# Designing a minibinder against a Bacteroidota HMA domain-containing protein

The target is an HMA domain-containing protein from Bacteroidota.

Target sequence: MCSNSINKSLKSIDFVDNVKPNIKTSTFEITFKPSAKVDFDQLKKKVEDAGFTVANFVAAINFNNIQAKTSQPVKVGDKTFYILNARDQNLNGNTEVRIVNKGFVSGKESKKITLATTSPARGVYNVTI

Starting binder: VLFRRYDGKEVLFIKIVVYAPDGDVVLRVDAIAPSDPSKMSRRQRRFVEEFLRLFEEALEEEQ

In silico complex, binder last:
């Protein structure tokens, strides 16, 4: 039995530089490569391939003075976000967003969420703030 | 803690935290699997066994 198959699976992700388990907190601590772009779908797939289900997926996004309106797309880098609970507000700086696309929340919770786009292309995410 | 209650059931619970090269947290992911071996797939069982083995290795290094 390969003793480090978990680390190999996570390290096989192209943006991943290092993987360190922290047993006390039940956490895998991952560092991504300099200048690499983080791929949310690739990470989700590796978690699913390991036999786990994603229950909560939160990303820190740096918004550059964006006037957010509910269900209007916002582009940041190579990603597009539909902020489902935005009110007419300004977003500037690091903001945590929760991804609520199908597969990023439980199936039970997913049924309760009205998505702005229901079959988003890769790199397009429904989020809540 | 590896085991937590989720929706009234005990589950295996892990966190994945992704850091930028400068140390800032970029992603936080919570992932779950059944805690009952009879409900695990063969893949889930192998993953859980590997995780528990990493835990044992970490304890040995602290001794």
């Amino acid at each position: 039995m390969c003793s480090n198959s978990i680390n190999k699976s996570l390290k096989s992700i192209d943006f991943v530089d290092n993987v360190k388990p922290n047993i006390k907190t039940s956490t895998f601590e991952i560092t991504f490569k300099p200048s690499a772009k983080v791929d949310f779908d690739q990470l989700k797939k590796k978690v699913e391939d390991a036999g786990f289900t994603v229950a909560n997926f939160v990303a820190a996004i740096n918004f550059n003075n964006i006037q957010a309106k509910t269900s209007q797309p916002v582009k940041v880098g190579d990603k597009t976000f539909y902020i489902l609970n935005a009110r007419d507000q300004n977003l500037n700086g690091n903001t945590e967003v929760r991804i609520v696309n199908k597969g990023f929340v439980s199936g039970k919770e997913s049924k309760k969420i009205t998505l702005a786009t229901t079959s988003p292309a890769r790199g397009v995410y429904n989020v809540t703030i | 803690v590896l085991f937590r209650r989720y929706d009234g059931k005990e589950v295996l619970f892990i966190k994945i935290v992704v850091y930028a090269p400068d140390g800032d947290v970029v992603l936080r992911v919570d992932a779950i699997a059944p805690s009952d071996p009879s409900k695990m797939s063969r893949r889930q069982r192998r993953f859980v066994e590997e995780f528990l083995r990493l835990f044992e290795e970490a304890l040995e290094e602290e001794q």

All structures and outcomes here are computed, and none has been confirmed by experiment.

## The helix and the paired strands

Round 1 combines I32V, F47H, R53Q and L54F, and predicted binding is essentially unchanged. On the binder's helix, His47 adds a hydrogen bond to the backbone of target Asp49, and Phe54 reaches target Pro21 and Ile23, but Gln53 gives up the bond to target Ser3. Gains and losses may cancel, and the starting design stays.

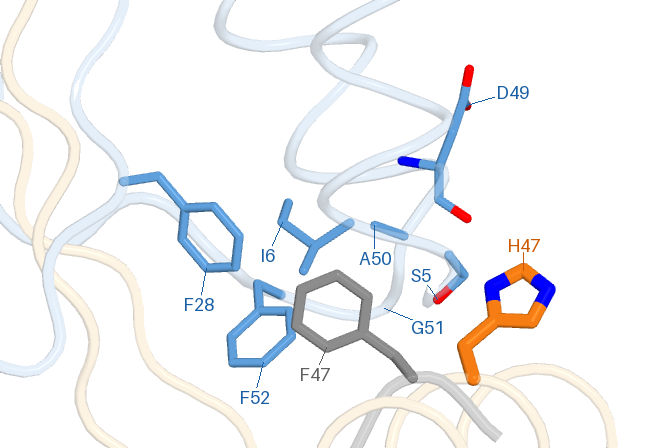
F47H near target Ser5, Asp49 and Ala50, with the old side chain gray, the new one orange and target residues blue. Here and below, any dashes link polar atoms that lie close in one sampled model; the discussion ignores those that don't recur across predictions.

Round 2 tries V29I alone, with no appreciable effect on the modelled interaction. In the binder's third strand, isoleucine meets target Val54 and Phe57 just as valine does. The extra carbon appears tolerated but is not kept.

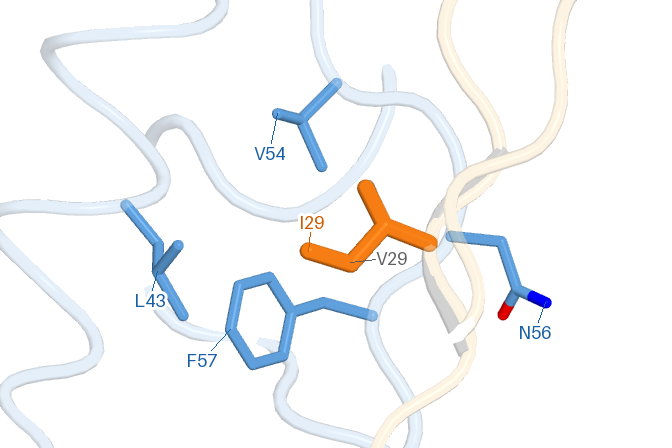
V29I beside target Leu43, Val54 and Phe57.

Round 3 makes K15R, Y19K, V29I and L54M, which together are predicted to improve binding. In the binder's second strand, Arg15 preserves the backbone pairing, while Lys19 turns a simple contact with target Glu29 into a salt bridge. Ile29 now also reaches target Leu43, and Met54 lies against target Asn4, Pro21 and Ile23, where leucine had only marginal contacts. Charge pairing and fuller packing are both plausible causes. All four substitutions carry forward in the best design so far.

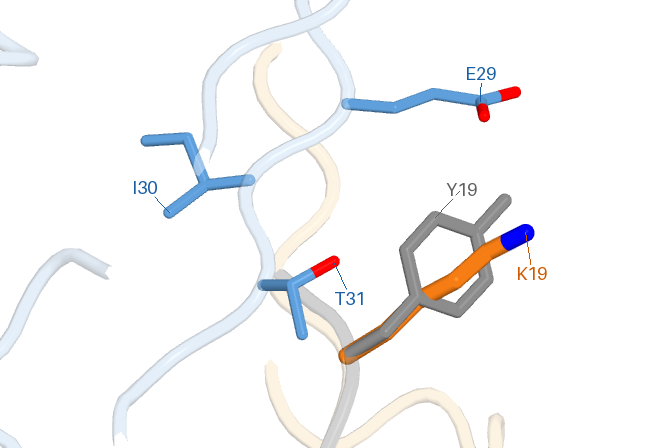
Y19K beside target Glu29, Ile30 and Thr31.

## The second strand and the N terminus

Round 4, with F13H, V17K, A20Q and Q44H, is expected to give a much weaker binder. No reliable bound arrangement emerges. In the best design so far, Val17 rests against target Thr27 within the paired strands, and Ala20 meets target Phe32. Longer, polar side chains may fit poorly there, though no single cause can be identified.

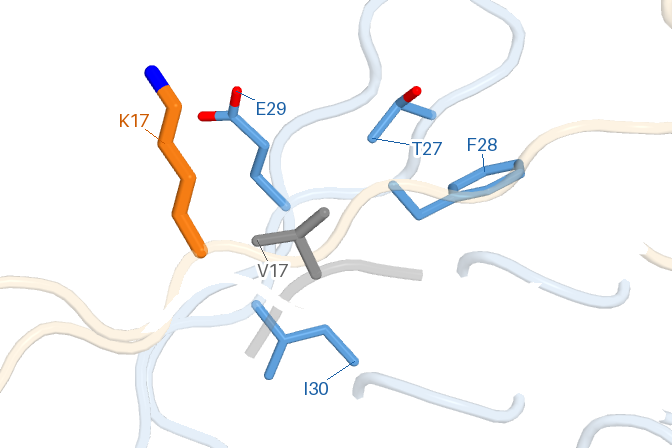
V17K laid onto the earlier design's pose, near target Thr27, Phe28, Glu29 and Ile30.

In round 5, V1Q leaves predicted binding about level and is not adopted. The binder's first residue bonds to target Lys24 and Ser26 through its backbone, which glutamine supplies as well as valine.

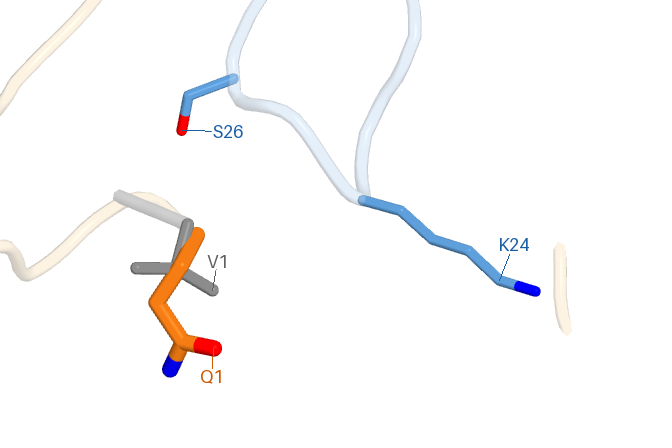
V1Q beside target Lys24 and Ser26.

## The helix face and its neighboring strands

Round 6 introduces F13L, A31P, F47H and F51V, and the modelled interaction gets weaker. Binder Phe47 had contacted target Ile6, Phe28 and Phe52, whereas histidine bonds to the backbone of target Asn4 and Ser5. Val51 loses phenylalanine's contacts with target Ile23 and Ser26, and Pro31 puts a residue lacking an amide hydrogen into a strand. Since F47H also appears in the neutral first round, it cannot simply take the blame.

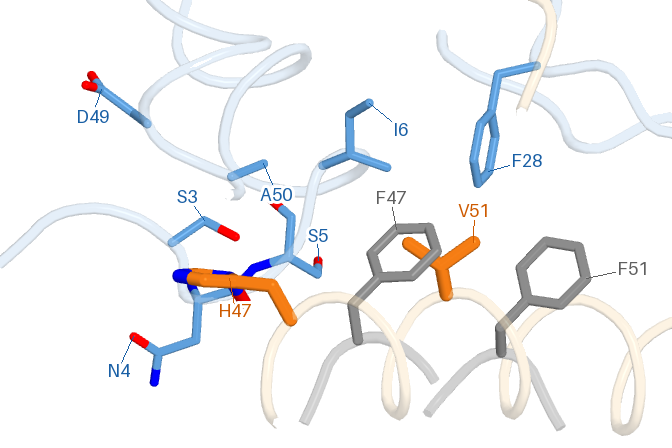
F47H and F51V near target Asn4, Ser5, Ile6 and Phe28.

The substitutions of round 7, D7E, V26R, I29L and F51M, are predicted to destabilize the complex. Binder Glu7 gains a hydrogen bond to target Ser106, and Arg26 keeps valine's contacts. However, Leu29 trades target Val54 for Val47, and Met51 finds no lasting partner.

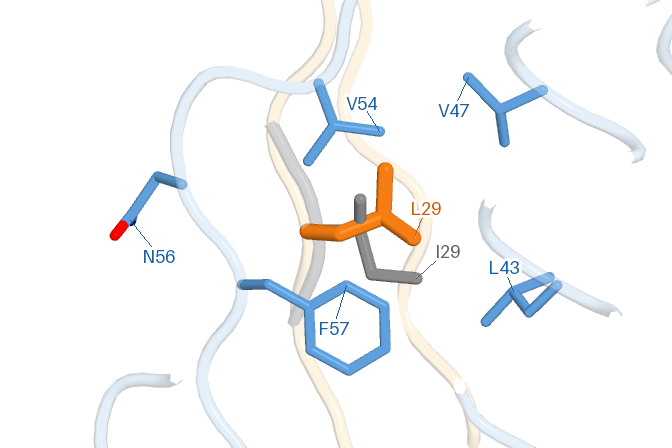
I29L among target Leu43, Val47, Val54 and Phe57.

Round 8 isolates F51M, which by itself is predicted to impair binding. Methionine touches target Phe28 instead of Ile23 and Ser26, and binder Phe47 loses its own contact with Phe28. The broad, rigid ring at position 51 probably seats the helix in a way a flexible chain cannot.

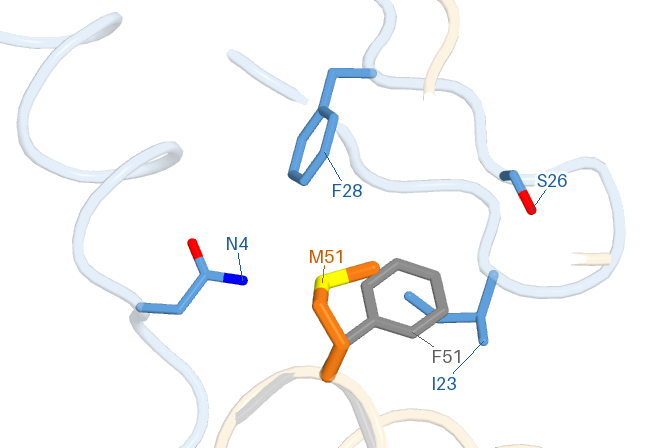
F51M near target Ile23, Ser26 and Phe28.

With I16R, K19Q, E50S and E62K in round 9, the modelled interaction gets far weaker, and the binder cannot be placed with confidence. Arg16 brings charge to where isoleucine met the nonpolar target residues Leu10 and Ile30. The set also removes the binder charges that paired with target Glu29 and Lys24. Any of these could contribute.

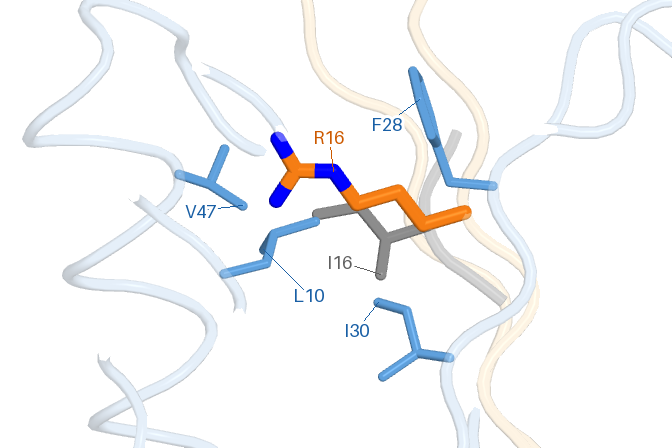
I16R near target Leu10, Phe28, Ile30 and Val47.

Round 10 tests Y6L, R28E, I32L and F47N, and the result is expected to be a weaker binder. Leu6 loses tyrosine's contact with target Ala55. Glu28 keeps its backbone pairing but cannot form arginine's salt bridge with target Glu96. Asn47, much like histidine, exchanges nonpolar contacts for hydrogen bonds, here to target Ser5 and Asp49, which apparently do not make up for the combined losses.

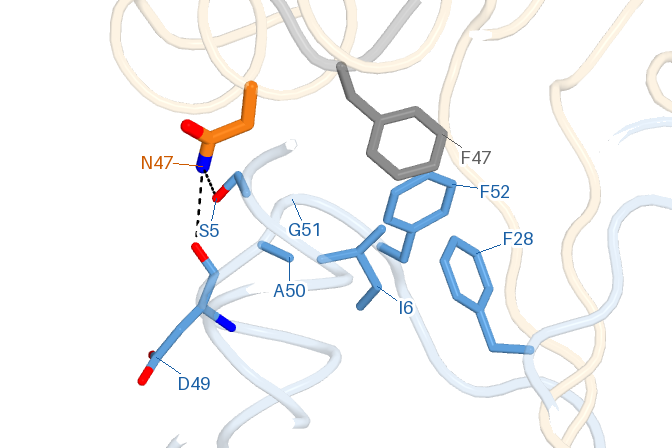
F47N near target Ser5, Phe28, Asp49 and Phe52.

In round 11, A31I alone is predicted to destabilize the complex. Binder Ala31 touches target Phe52, and isoleucine adds target Val47 and Val54. Yet binder Ile29 loses target Val54, and binder Phe47 loses target Phe28. The larger side chain seems to crowd its neighbors out of their contacts.

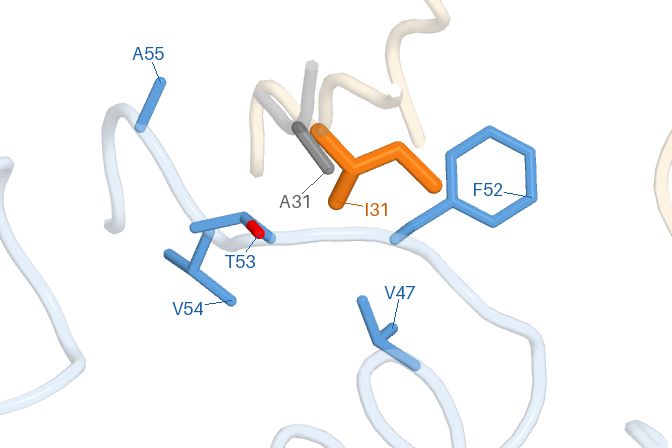
A31I among target Val47, Phe52 and Val54.

The modelled interaction also gets weaker with E50Y in round 12. On the binder's helix, glutamate touches target Asn4 and hydrogen-bonds to the backbone of target Ser5. Tyrosine instead lies against target Leu10, probably a poor exchange for that polar anchor.

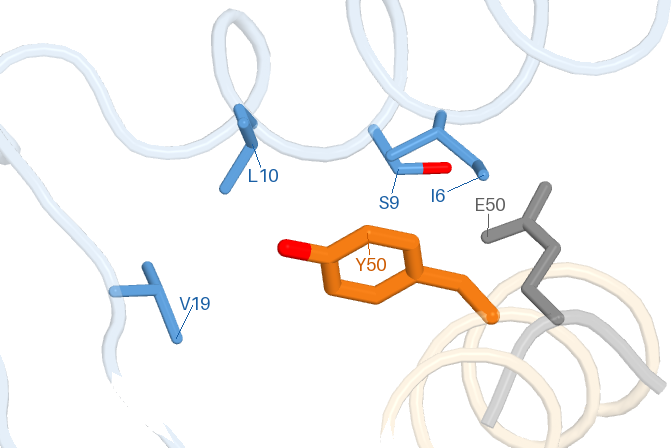
E50Y near target Ile6, Ser9 and Leu10, with the old binder laid onto the new pose.

Round 13 makes L12Y, which is predicted to impair binding. Leucine in the binder's second strand rests against target Phe52, while tyrosine only grazes it. Two aromatic rings can stack, but the geometry here appears to suit leucine better.

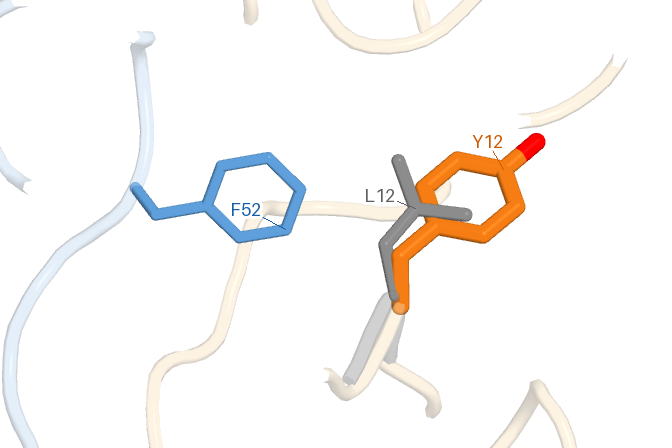
L12Y beside target Phe52.

## The helix surface and the third strand

Round 14 reverses a charge with E49R, and the variant is expected to be a stronger binder. Neither side chain at this helix position makes lasting contact with the target. Elsewhere, binder Arg43 gains contact with target Gly51, while binder Glu62 loses its salt bridge to target Lys24. These contacts do not explain the gain. Arg49 joins the best design so far.

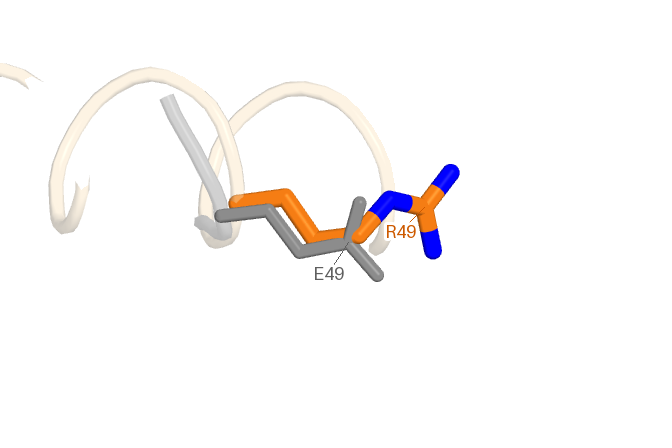
E49R, with no target residue close enough to be drawn.

Round 15 brings L2V, R28G, A31Q and F51L, which are predicted to impair binding severely, leaving no dependable model of the complex. Binder Gly28 cannot form the salt bridge to target Glu96 and may loosen the strand. Gln31 enlarges a seemingly cramped position, and Leu51 removes the aromatic ring. Their separate effects are unknown.

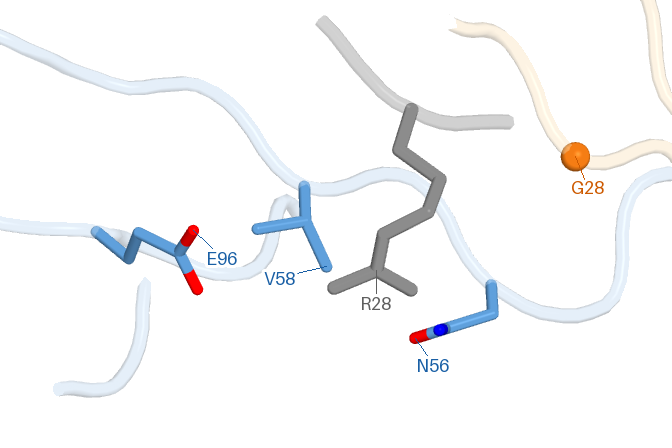
R28G laid onto the earlier design's pose, near target Asn56, Val58 and Glu96.

In round 16, L2M, I29S, D30E and F51Q are predicted to destabilize the complex. Binder Ser29 bonds to the backbone of target Asn56 but leaves target Leu43 and Val54. Glu30 retains only its backbone pairing, and Met2 and Gln51 merely brush the target. Lost nonpolar packing is a likely contributor.

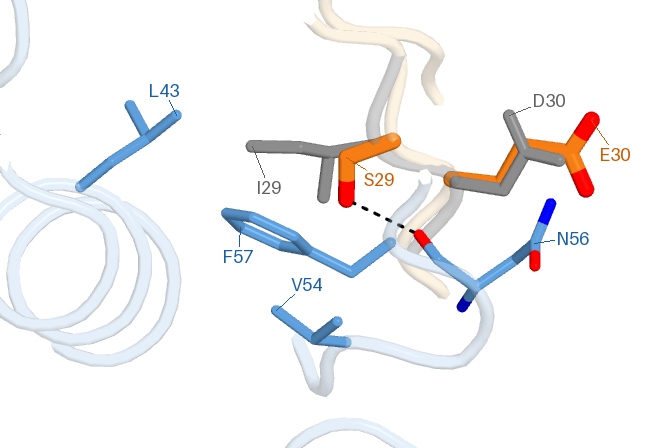
D30E and I29S near target Leu43, Val54, Asn56 and Phe57.

## What the target favors

The best design overall comes from round 14 and carries K15R, Y19K, V29I, E49R and L54M. It is expected to be a much stronger binder than the starting design.

Final binder: VLFRRYDGKEVLFIRIVVKAPDGDVVLRIDAIAPSDPSKMSRRQRRFVREFLRMFEEALEEEQ

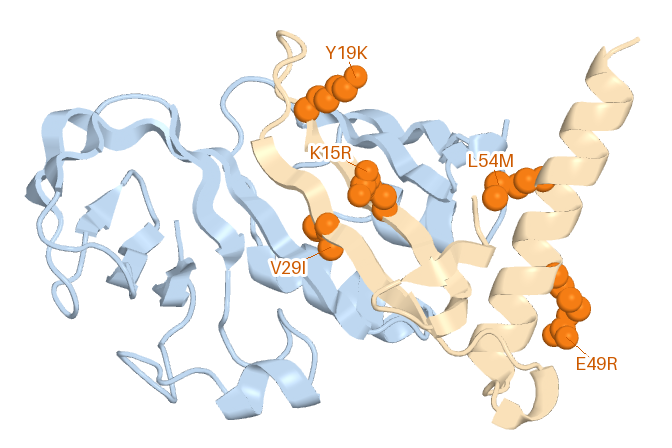
The final complex, with the target pale blue, the binder pale orange and side chains that differ from the start as orange spheres.

The predictions favor a binder that pairs backbones along two target strands: binder residues 15 to 19 with target Ser26 to Phe32, and binder residues 26 to 32 with target Thr53 to Ala60. The accompanying packing is largely nonpolar, with binder Ile16 against target Ile30 and Ile29 against target Leu43, Val54 and Phe57. Around target Phe52, the models prefer leucine at binder position 12 and a small alanine at 31.

On the binder's helix, they favor phenylalanine at 51, against target Ile23, and glutamate at 50, bonded to target Ser5. Arginine at 49 helps for reasons that remain unclear. Phe47, Met54 and the positive charges at 19 and 28, which face target Glu29 and Glu96, also belong to the favored design, although none is tested alone.

The predictions argue against bulk at binder position 31, tyrosine at 12 or 50, and loss of the ring at 51. More tentatively, they discourage charged side chains at 16 and 17, and giving up nonpolar packing for an added hydrogen bond.